The target is a ferredoxin family protein from a Deltaproteobacteria bacterium: MAGEPLYPTIEIYKEVCIRCGACDPACPEDVMRIGTDGYPFAKYAEDCQACFLCEWDCPVGAIKISVHKWWKEDEPAA

The starting design is a 91-residue helical minibinder: SLNAFLKLIRVNLEMRKMSKKERKARMKEFKRLRKELSNRELGVFENIMARFTRREISGEEMINEVINFYNSPRERKIIRREVRRAIRIAQ

Co-folded model of the target and the binder:
Amino acid sequence: MAGEPLYPTIEIYKEVCIRCGACDPACPEDVMRIGTDGYPFAKYAEDCQACFLCEWDCPVGAIKISVHKWWKEDEPAA
Amino acid sequence: SLNAFLKLIRVNLEMRKMSKKERKARMKEFKRLRKELSNRELGVFENIMARFTRREISGEEMINEVINFYNSPRERKIIRREVRRAIRIAQ
């Protein structure tokens, strides 16, 4: 169990984001929400399927889906 | 399996040009195909697609990486053909 999520981390770079909102409708799993400050956040990251549609639709590249951290099956202890 | 891997690439690329409604419908197939991949295969798939999405690798570089991962002479032609087709259709 461990509450260890084996799901992606969604990074939003606010300094790059233009607050266009495109990432919210981009996600078919409705992971994203728009905060009161106009910036997106991944409220339901556990539902992310790492399809990269939000990254693709973002016009400025402000979203990065980090996938390598939750794949530890072959990762040596280092 | 390679078959699921190639289909997953195709479905992912096709969804990029779809509306949210169409993406929701197609996501069911995407999720099913993900379950057919081993964890190792899924990690490779996601790493490749992330870099392709970010324009860090070309479609030809993606093909080469998939070929190298499966490292099977028999499957080289299939991989090349199917990935090229998926990229061309999604353009």

The site on the target has an acidic rim (E29, D30, E55, D57) around a largely nonpolar patch (P28, C51, F52, L53, W56). The binder's first helix lies against C51, L53 and W56, its second presents basic side chains to the rim while covering P28 and Q49, and its third crosses F52 and E55. Every structure and outcome here is computed, and none has been checked by experiment.

Each variant is made from the best design so far, called the parent. Positions always refer to the binder, and a residue written like P28 is the target's unless it is called the binder's.

The first variant changes R to L at position 16, M to Y at position 27 and F to L at position 30. The arginine rests on L53 and W56, the methionine on P28, E29, Q49 and C51, and the phenylalanine on Q49 and C51. Given these mutations, the variant is expected to fall far short of the parent in binding. No reliable bound arrangement emerges, so contacts cannot tell us why.

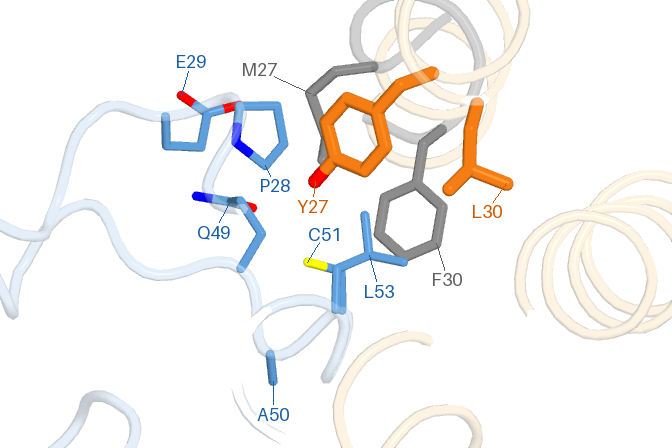
M to Y at position 27 and F to L at position 30 near P28, Q49 and C51, with old side chains gray, new ones orange and target residues blue. Throughout, dashed lines are the polar contacts of just the one model drawn; the discussion ignores those that don't recur across predictions.

Next come R to K at position 34, A to S at position 50 and T to S at position 53. The arginine hydrogen-bonds to Q49, the alanine touches F52, and the threonine touches F52, E55 and W56. Introducing them increases predicted affinity, and this variant becomes the parent. The lysine keeps a bond to the Q49 backbone, and the serine at 53 stays on E55 and W56. The serine at 50 still meets F52 but adds a hydrogen bond to E55. A small hydroxyl plausibly suits this boundary between ring and acid, though no mutation is isolated.

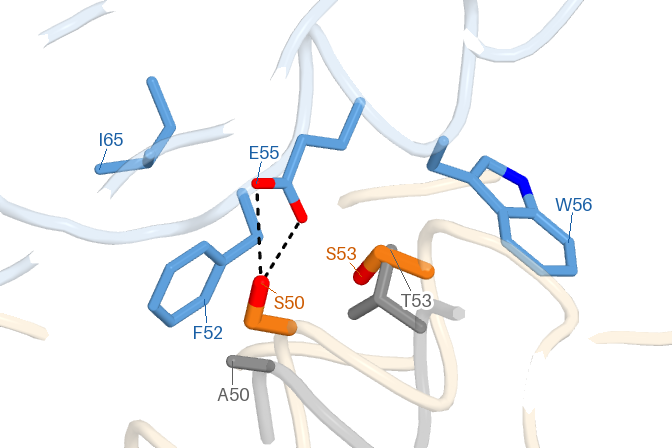
T to S at position 53 and A to S at position 50, beside F52, E55 and W56.

F to R at position 52 is paired with R to K at position 55. Both old residues lie against W56, and the arginine also bonds to its backbone. The modelled complex appears about as stable as the parent's, and the parent stays. Both replacements preserve these contacts, suggesting that a long aliphatic stem serves well enough against the tryptophan.

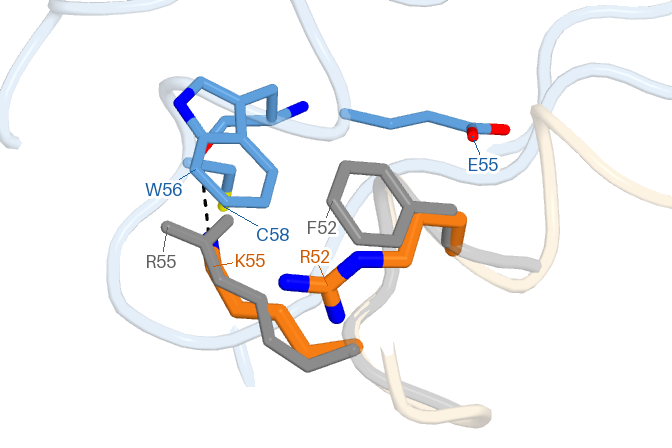
R to K at position 55 and F to R at position 52, near E55, W56 and C58.

Another variant combines F to W at position 30, where the ring sits on C51, with R to K at position 55, beside W56. Together they decrease predicted affinity. The tryptophan keeps C51 and bonds to the Q49 backbone, but the binder's M27 loses C51. Since the lysine was just tolerated, crowding by the larger ring is the likelier cause.

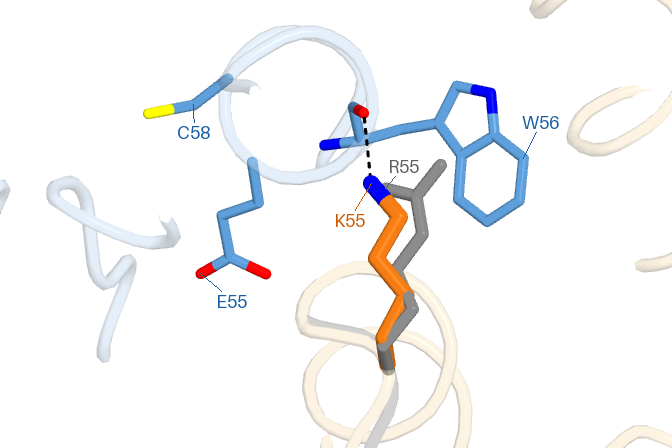
R to K at position 55, with E55, W56 and C58.

Now take R to E at position 23 and R to Y at position 54. The first arginine forms a salt bridge with D57, bonds to the A26 backbone and lies across P28 and L53. The second touches E55 and K64 and bonds to the backbones of G61 and I63. The binder is predicted to show a large loss in affinity. The glutamate hardly reaches the target, and the tyrosine keeps only one of the two backbone bonds. An acid probably suits the neighborhood of D57 poorly.

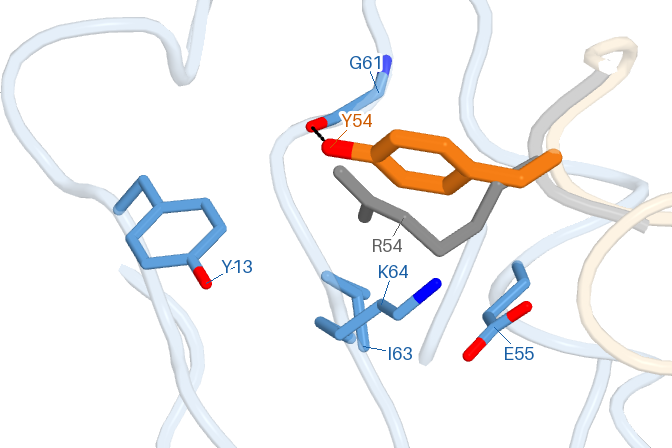
R to Y at position 54, among E55, G61, I63 and K64.

The next mutations are K to I at position 20, M to V at position 27 and K to D at position 34. The old residues respectively meet P25 and D30, cover P28, Q49 and C51, and bond to the Q49 backbone. The computed outcome is a strongly destabilized complex. Isoleucine and valine touch only P28, and aspartate makes no lasting contact. Shorter side chains apparently lack the reach, and the lysine's salt bridge to D30 is gone.

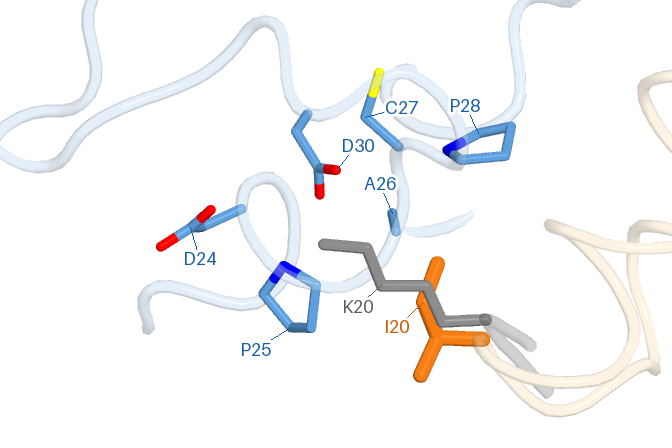
K to I at position 20, near P25, P28 and D30.

K to T at position 31 alters a residue that pairs with E29 and touches Q49, while M to W at position 49 alters one lying on F52. The variant is expected to roughly equal the parent in binding and is not carried forward. Threonine retains Q49 and tryptophan retains F52. The lost salt bridge may matter little, or the larger ring may offset it.

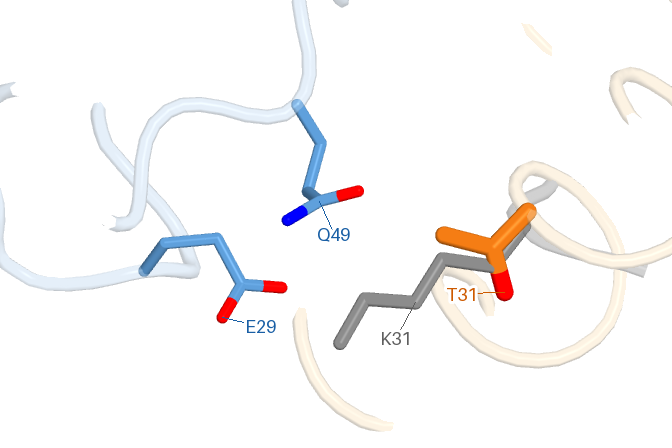
K to T at position 31, beside E29 and Q49.

Consider E to Q at position 46 with F to S at position 52. The glutamate touches F52 and V67, and the binder's phenylalanine touches W56. Introducing the pair raises predicted affinity, making this the new parent. Glutamine keeps both contacts, the new serine only grazes W56, and the binder's S53 now touches the target's F52 and bonds to its backbone. Removing a charge from a nonpolar spot could help, as could giving the third helix room to settle.

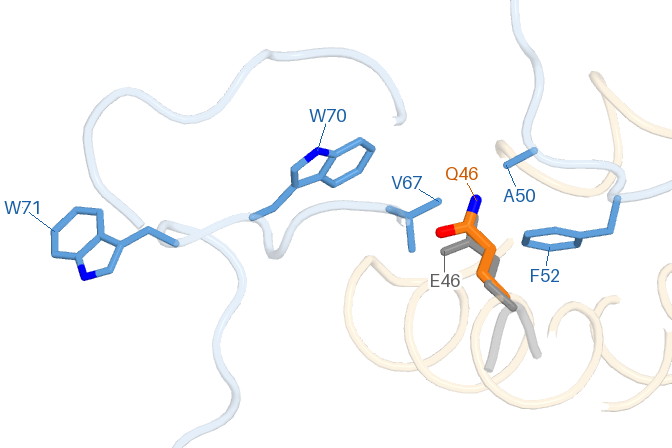
E to Q at position 46, near F52, V67 and W70.

S to T at position 50 comes with R to K at position 55. The serine touches F52 and bonds to E55, and the arginine holds W56. Carrying both, the modelled complex appears as stable as before, so the parent is retained. All these contacts survive, as one might expect when a hydroxyl and a positive charge are conserved.

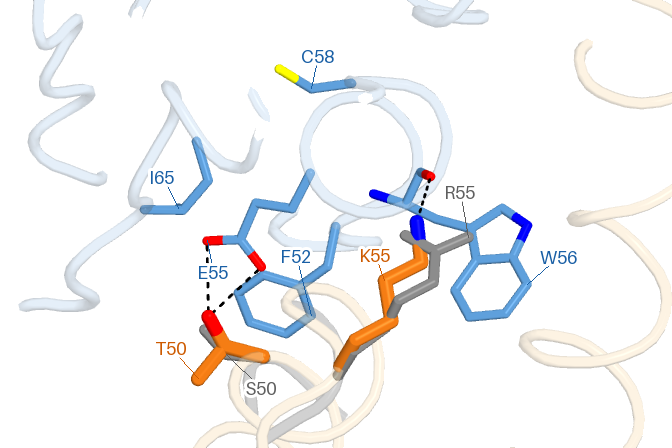
S to T at position 50 and R to K at position 55, with F52, E55 and W56.

Then come R to K at position 23, which bridges to D57, and R to G at position 54, which spans E55, G61, I63 and K64. These changes lower predicted affinity. Lysine reproduces its arginine's contacts, whereas glycine gives up nearly everything, and the binder's S50 loses its bond to E55. That points toward position 54, without clearing the lysine.

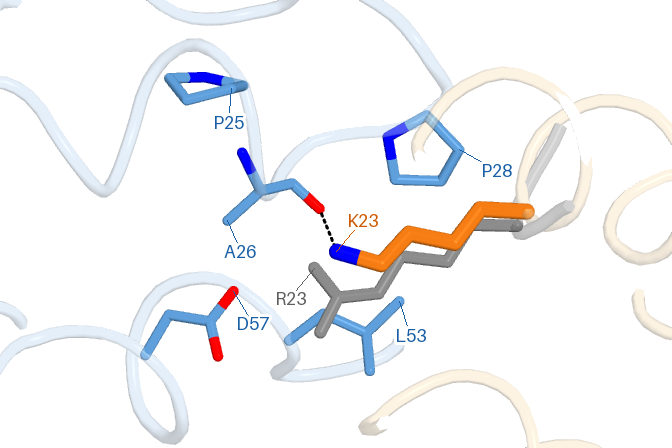
R to K at position 23, among A26, P28, L53 and D57.

R to F at position 23 is tried with R to I at position 40. The former arginine engages A26, P28, L53 and D57, while the latter only brushes E75. A large drop in affinity is predicted. Phenylalanine covers the nonpolar surface but offers neither the salt bridge nor the backbone bond, and the binder's K24 loses P28. Isoleucine has no stable contact. The lost polar interactions at position 23 seem the likelier explanation.

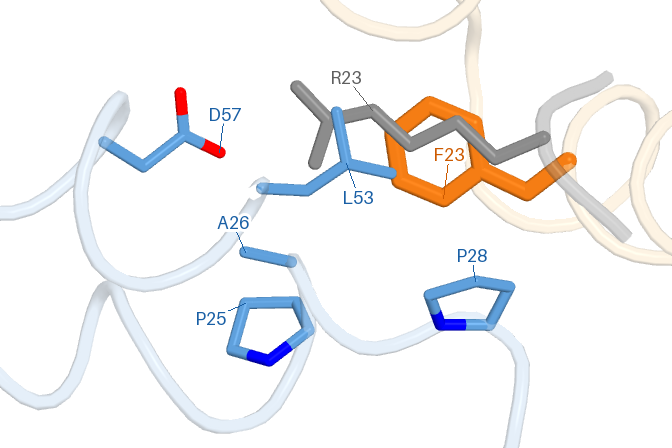
R to F at position 23, facing A26, P28, L53 and D57.

The following variant has R to N at position 16, K to Y at position 24 and F to Y at position 30. The arginine touches W56, the lysine holds P28 and pairs with D30, and the phenylalanine covers C51. In the model, the result is a less stable complex. Asparagine keeps W56 and the tyrosine at 30 adds a bond to the A50 backbone, but the tyrosine at 24 scarcely meets P28. Losing the lysine's salt bridge and backbone bond may outweigh that addition.

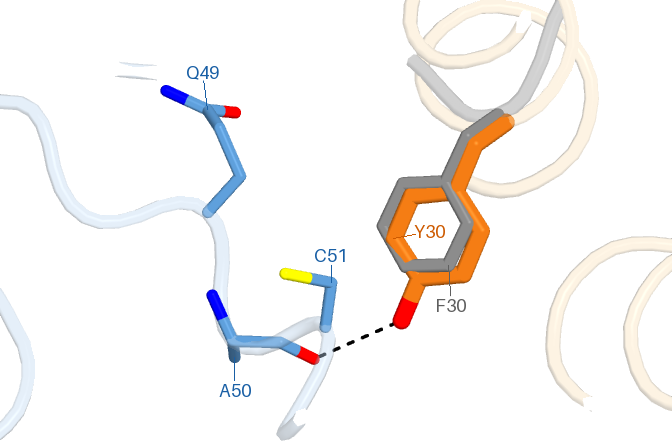
F to Y at position 30, beside Q49, A50 and C51.

K to M at position 24, F to Q at position 30 and S to H at position 53 replace residues that contact, in turn, P28 and D30, C51, and F52 and W56. This variant is expected to bind less well than the parent. Methionine keeps only nonpolar contact with P28, and glutamine makes little contact at all. Histidine adds L53 but loses the bond to the F52 backbone. Any of the three could contribute.

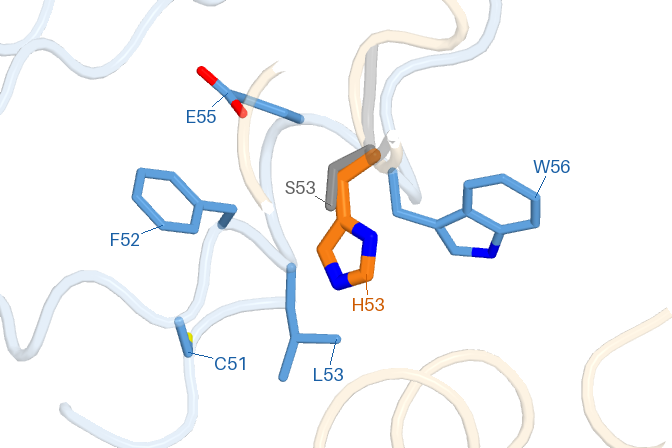
S to H at position 53, near F52, L53 and W56.

Here the mutations are F to I at position 30, M to I at position 49 and S to V at position 50. The phenylalanine rests on C51, the other two rest on F52, and the serine also bonds to E55. Introducing them reduces predicted affinity. The isoleucine at 30 loses steady contact with the target. The other two keep F52, but valine cannot hydrogen-bond to E55, so nonpolar character alone seems insufficient.

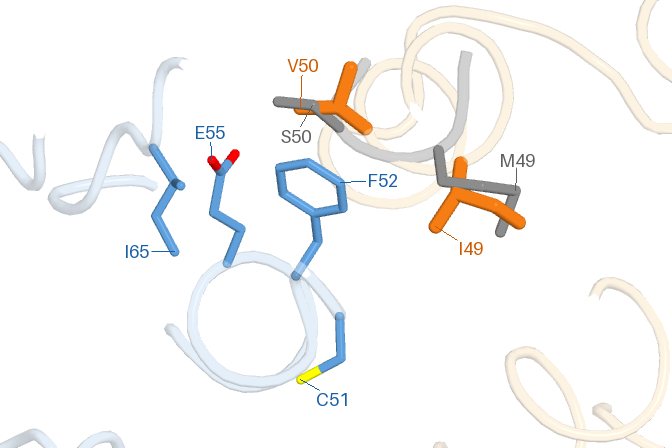
S to V at position 50 and M to I at position 49, with C51, F52 and E55.

R to S at position 16, N to D at position 39 and R to M at position 55 change two arginines on W56 and an asparagine on W70. The modelled complex appears far less stable than the parent's. Serine and methionine still touch W56, but the bond to its backbone disappears, and aspartate leaves W70. Removing two positive charges and adding a negative one probably works against an acidic target.

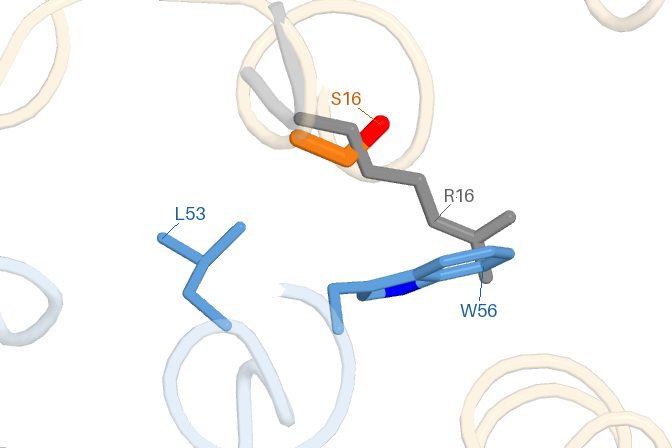
R to S at position 16, beside L53 and W56.

Next are M to I at position 15, R to Q at position 23 and M to N at position 27. The methionines touch L53 (position 15) and P28 and Q49 (position 27), and the arginine links A26 and D57. These changes sharply decrease predicted affinity. Isoleucine keeps L53, but glutamine loses both polar links, and asparagine trades P28 for a bond to E29. The binder's K24 also leaves P28, suggesting a loosened second helix.

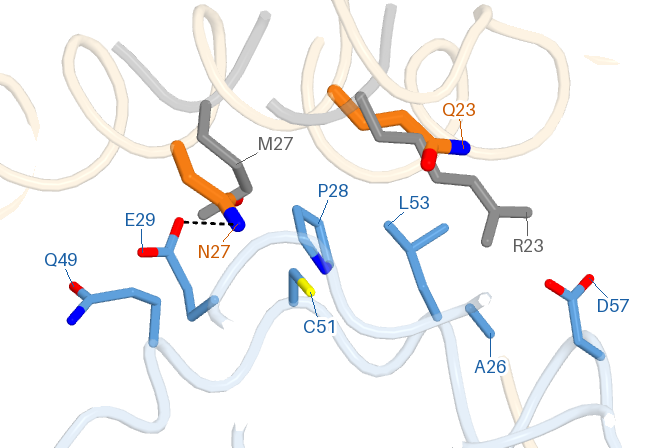
R to Q at position 23 and M to N at position 27, around P28, E29, Q49 and D57.

R to L at position 16, N to A at position 39 and S to T at position 50 affect contacts with W56, with W70, and with F52 and E55, respectively. The binder is predicted to lose affinity relative to the parent. Leucine adds L53, alanine loses W70, and the binder's S53 leaves the target's F52. Threonine keeps its contacts and was tolerated earlier, so suspicion falls on the other two.

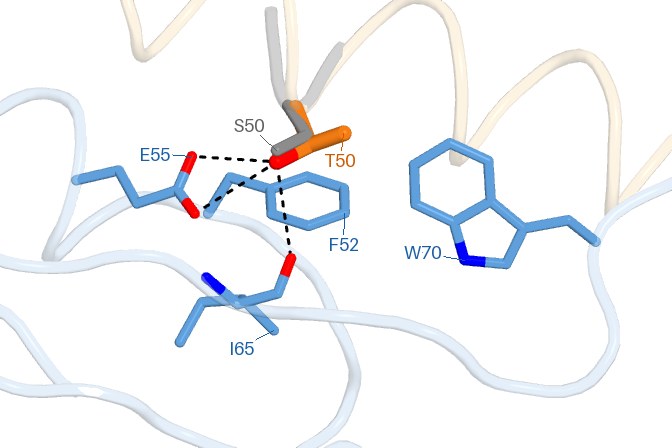
S to T at position 50, near F52, E55 and I65.

R to F at position 23, which bonds to A26 and D57, is also combined with M to F at position 49, which lies on F52. The computed outcome is a greatly destabilized complex. Both rings make nonpolar contacts, but the bonds to A26 and D57 vanish, as does the one from the binder's S50 to E55. An earlier parent tolerated tryptophan at position 49, so position 23 is the likelier source.

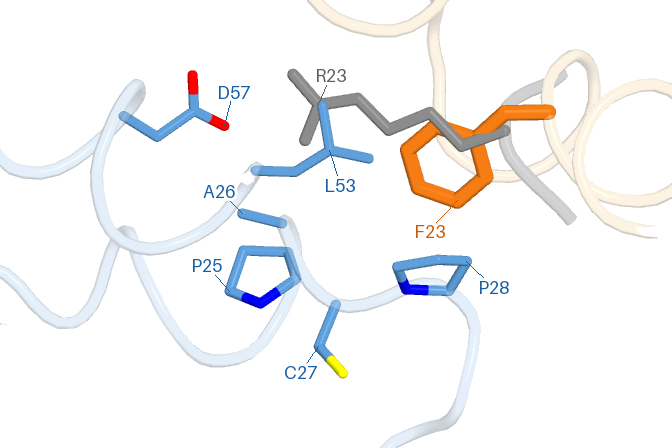
R to F at position 23, with A26, P28, L53 and D57.

The best design overall carries R to K at position 34, E to Q at position 46, A to S at position 50, F to S at position 52 and T to S at position 53. It has a confidently modelled interface and is predicted to bind far better than the start: SLNAFLKLIRVNLEMRKMSKKERKARMKEFKRLKKELSNRELGVFQNIMSRSSRREISGEEMINEVINFYNSPRERKIIRREVRRAIRIAQ

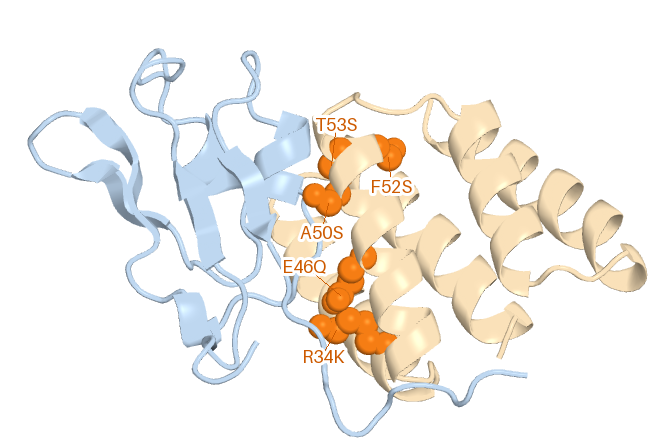
The final complex, with the target pale blue, the binder pale orange and side chains that differ from the start as orange spheres.

For this target, the predictions favor long, basic side chains that lie across nonpolar surface and end at an acid or a backbone oxygen. The clearest case is arginine at position 23, reaching A26 and D57. They also favor lysines at positions 20 and 24 for D30, arginine at 16 for W56, arginine at 54 for the G61 and I63 backbones, and arginine or lysine at 55. In the middle of the site, they favor methionine at 27 over P28 and Q49, and phenylalanine at 30 on C51.

Along the third helix, the preference is for asparagine at 39 against W70, glutamine at 46, serine or threonine at 50 to bond with E55, and serine at 53 against the target's F52. Positions 31, 49 and 52 appear more forgiving. The predictions argue against adding acids at the interface, replacing its hydrogen-bonding side chains with purely nonpolar ones, and substituting positions 23, 27 or 30. Because every variant combines mutations, each of these preferences remains an inference.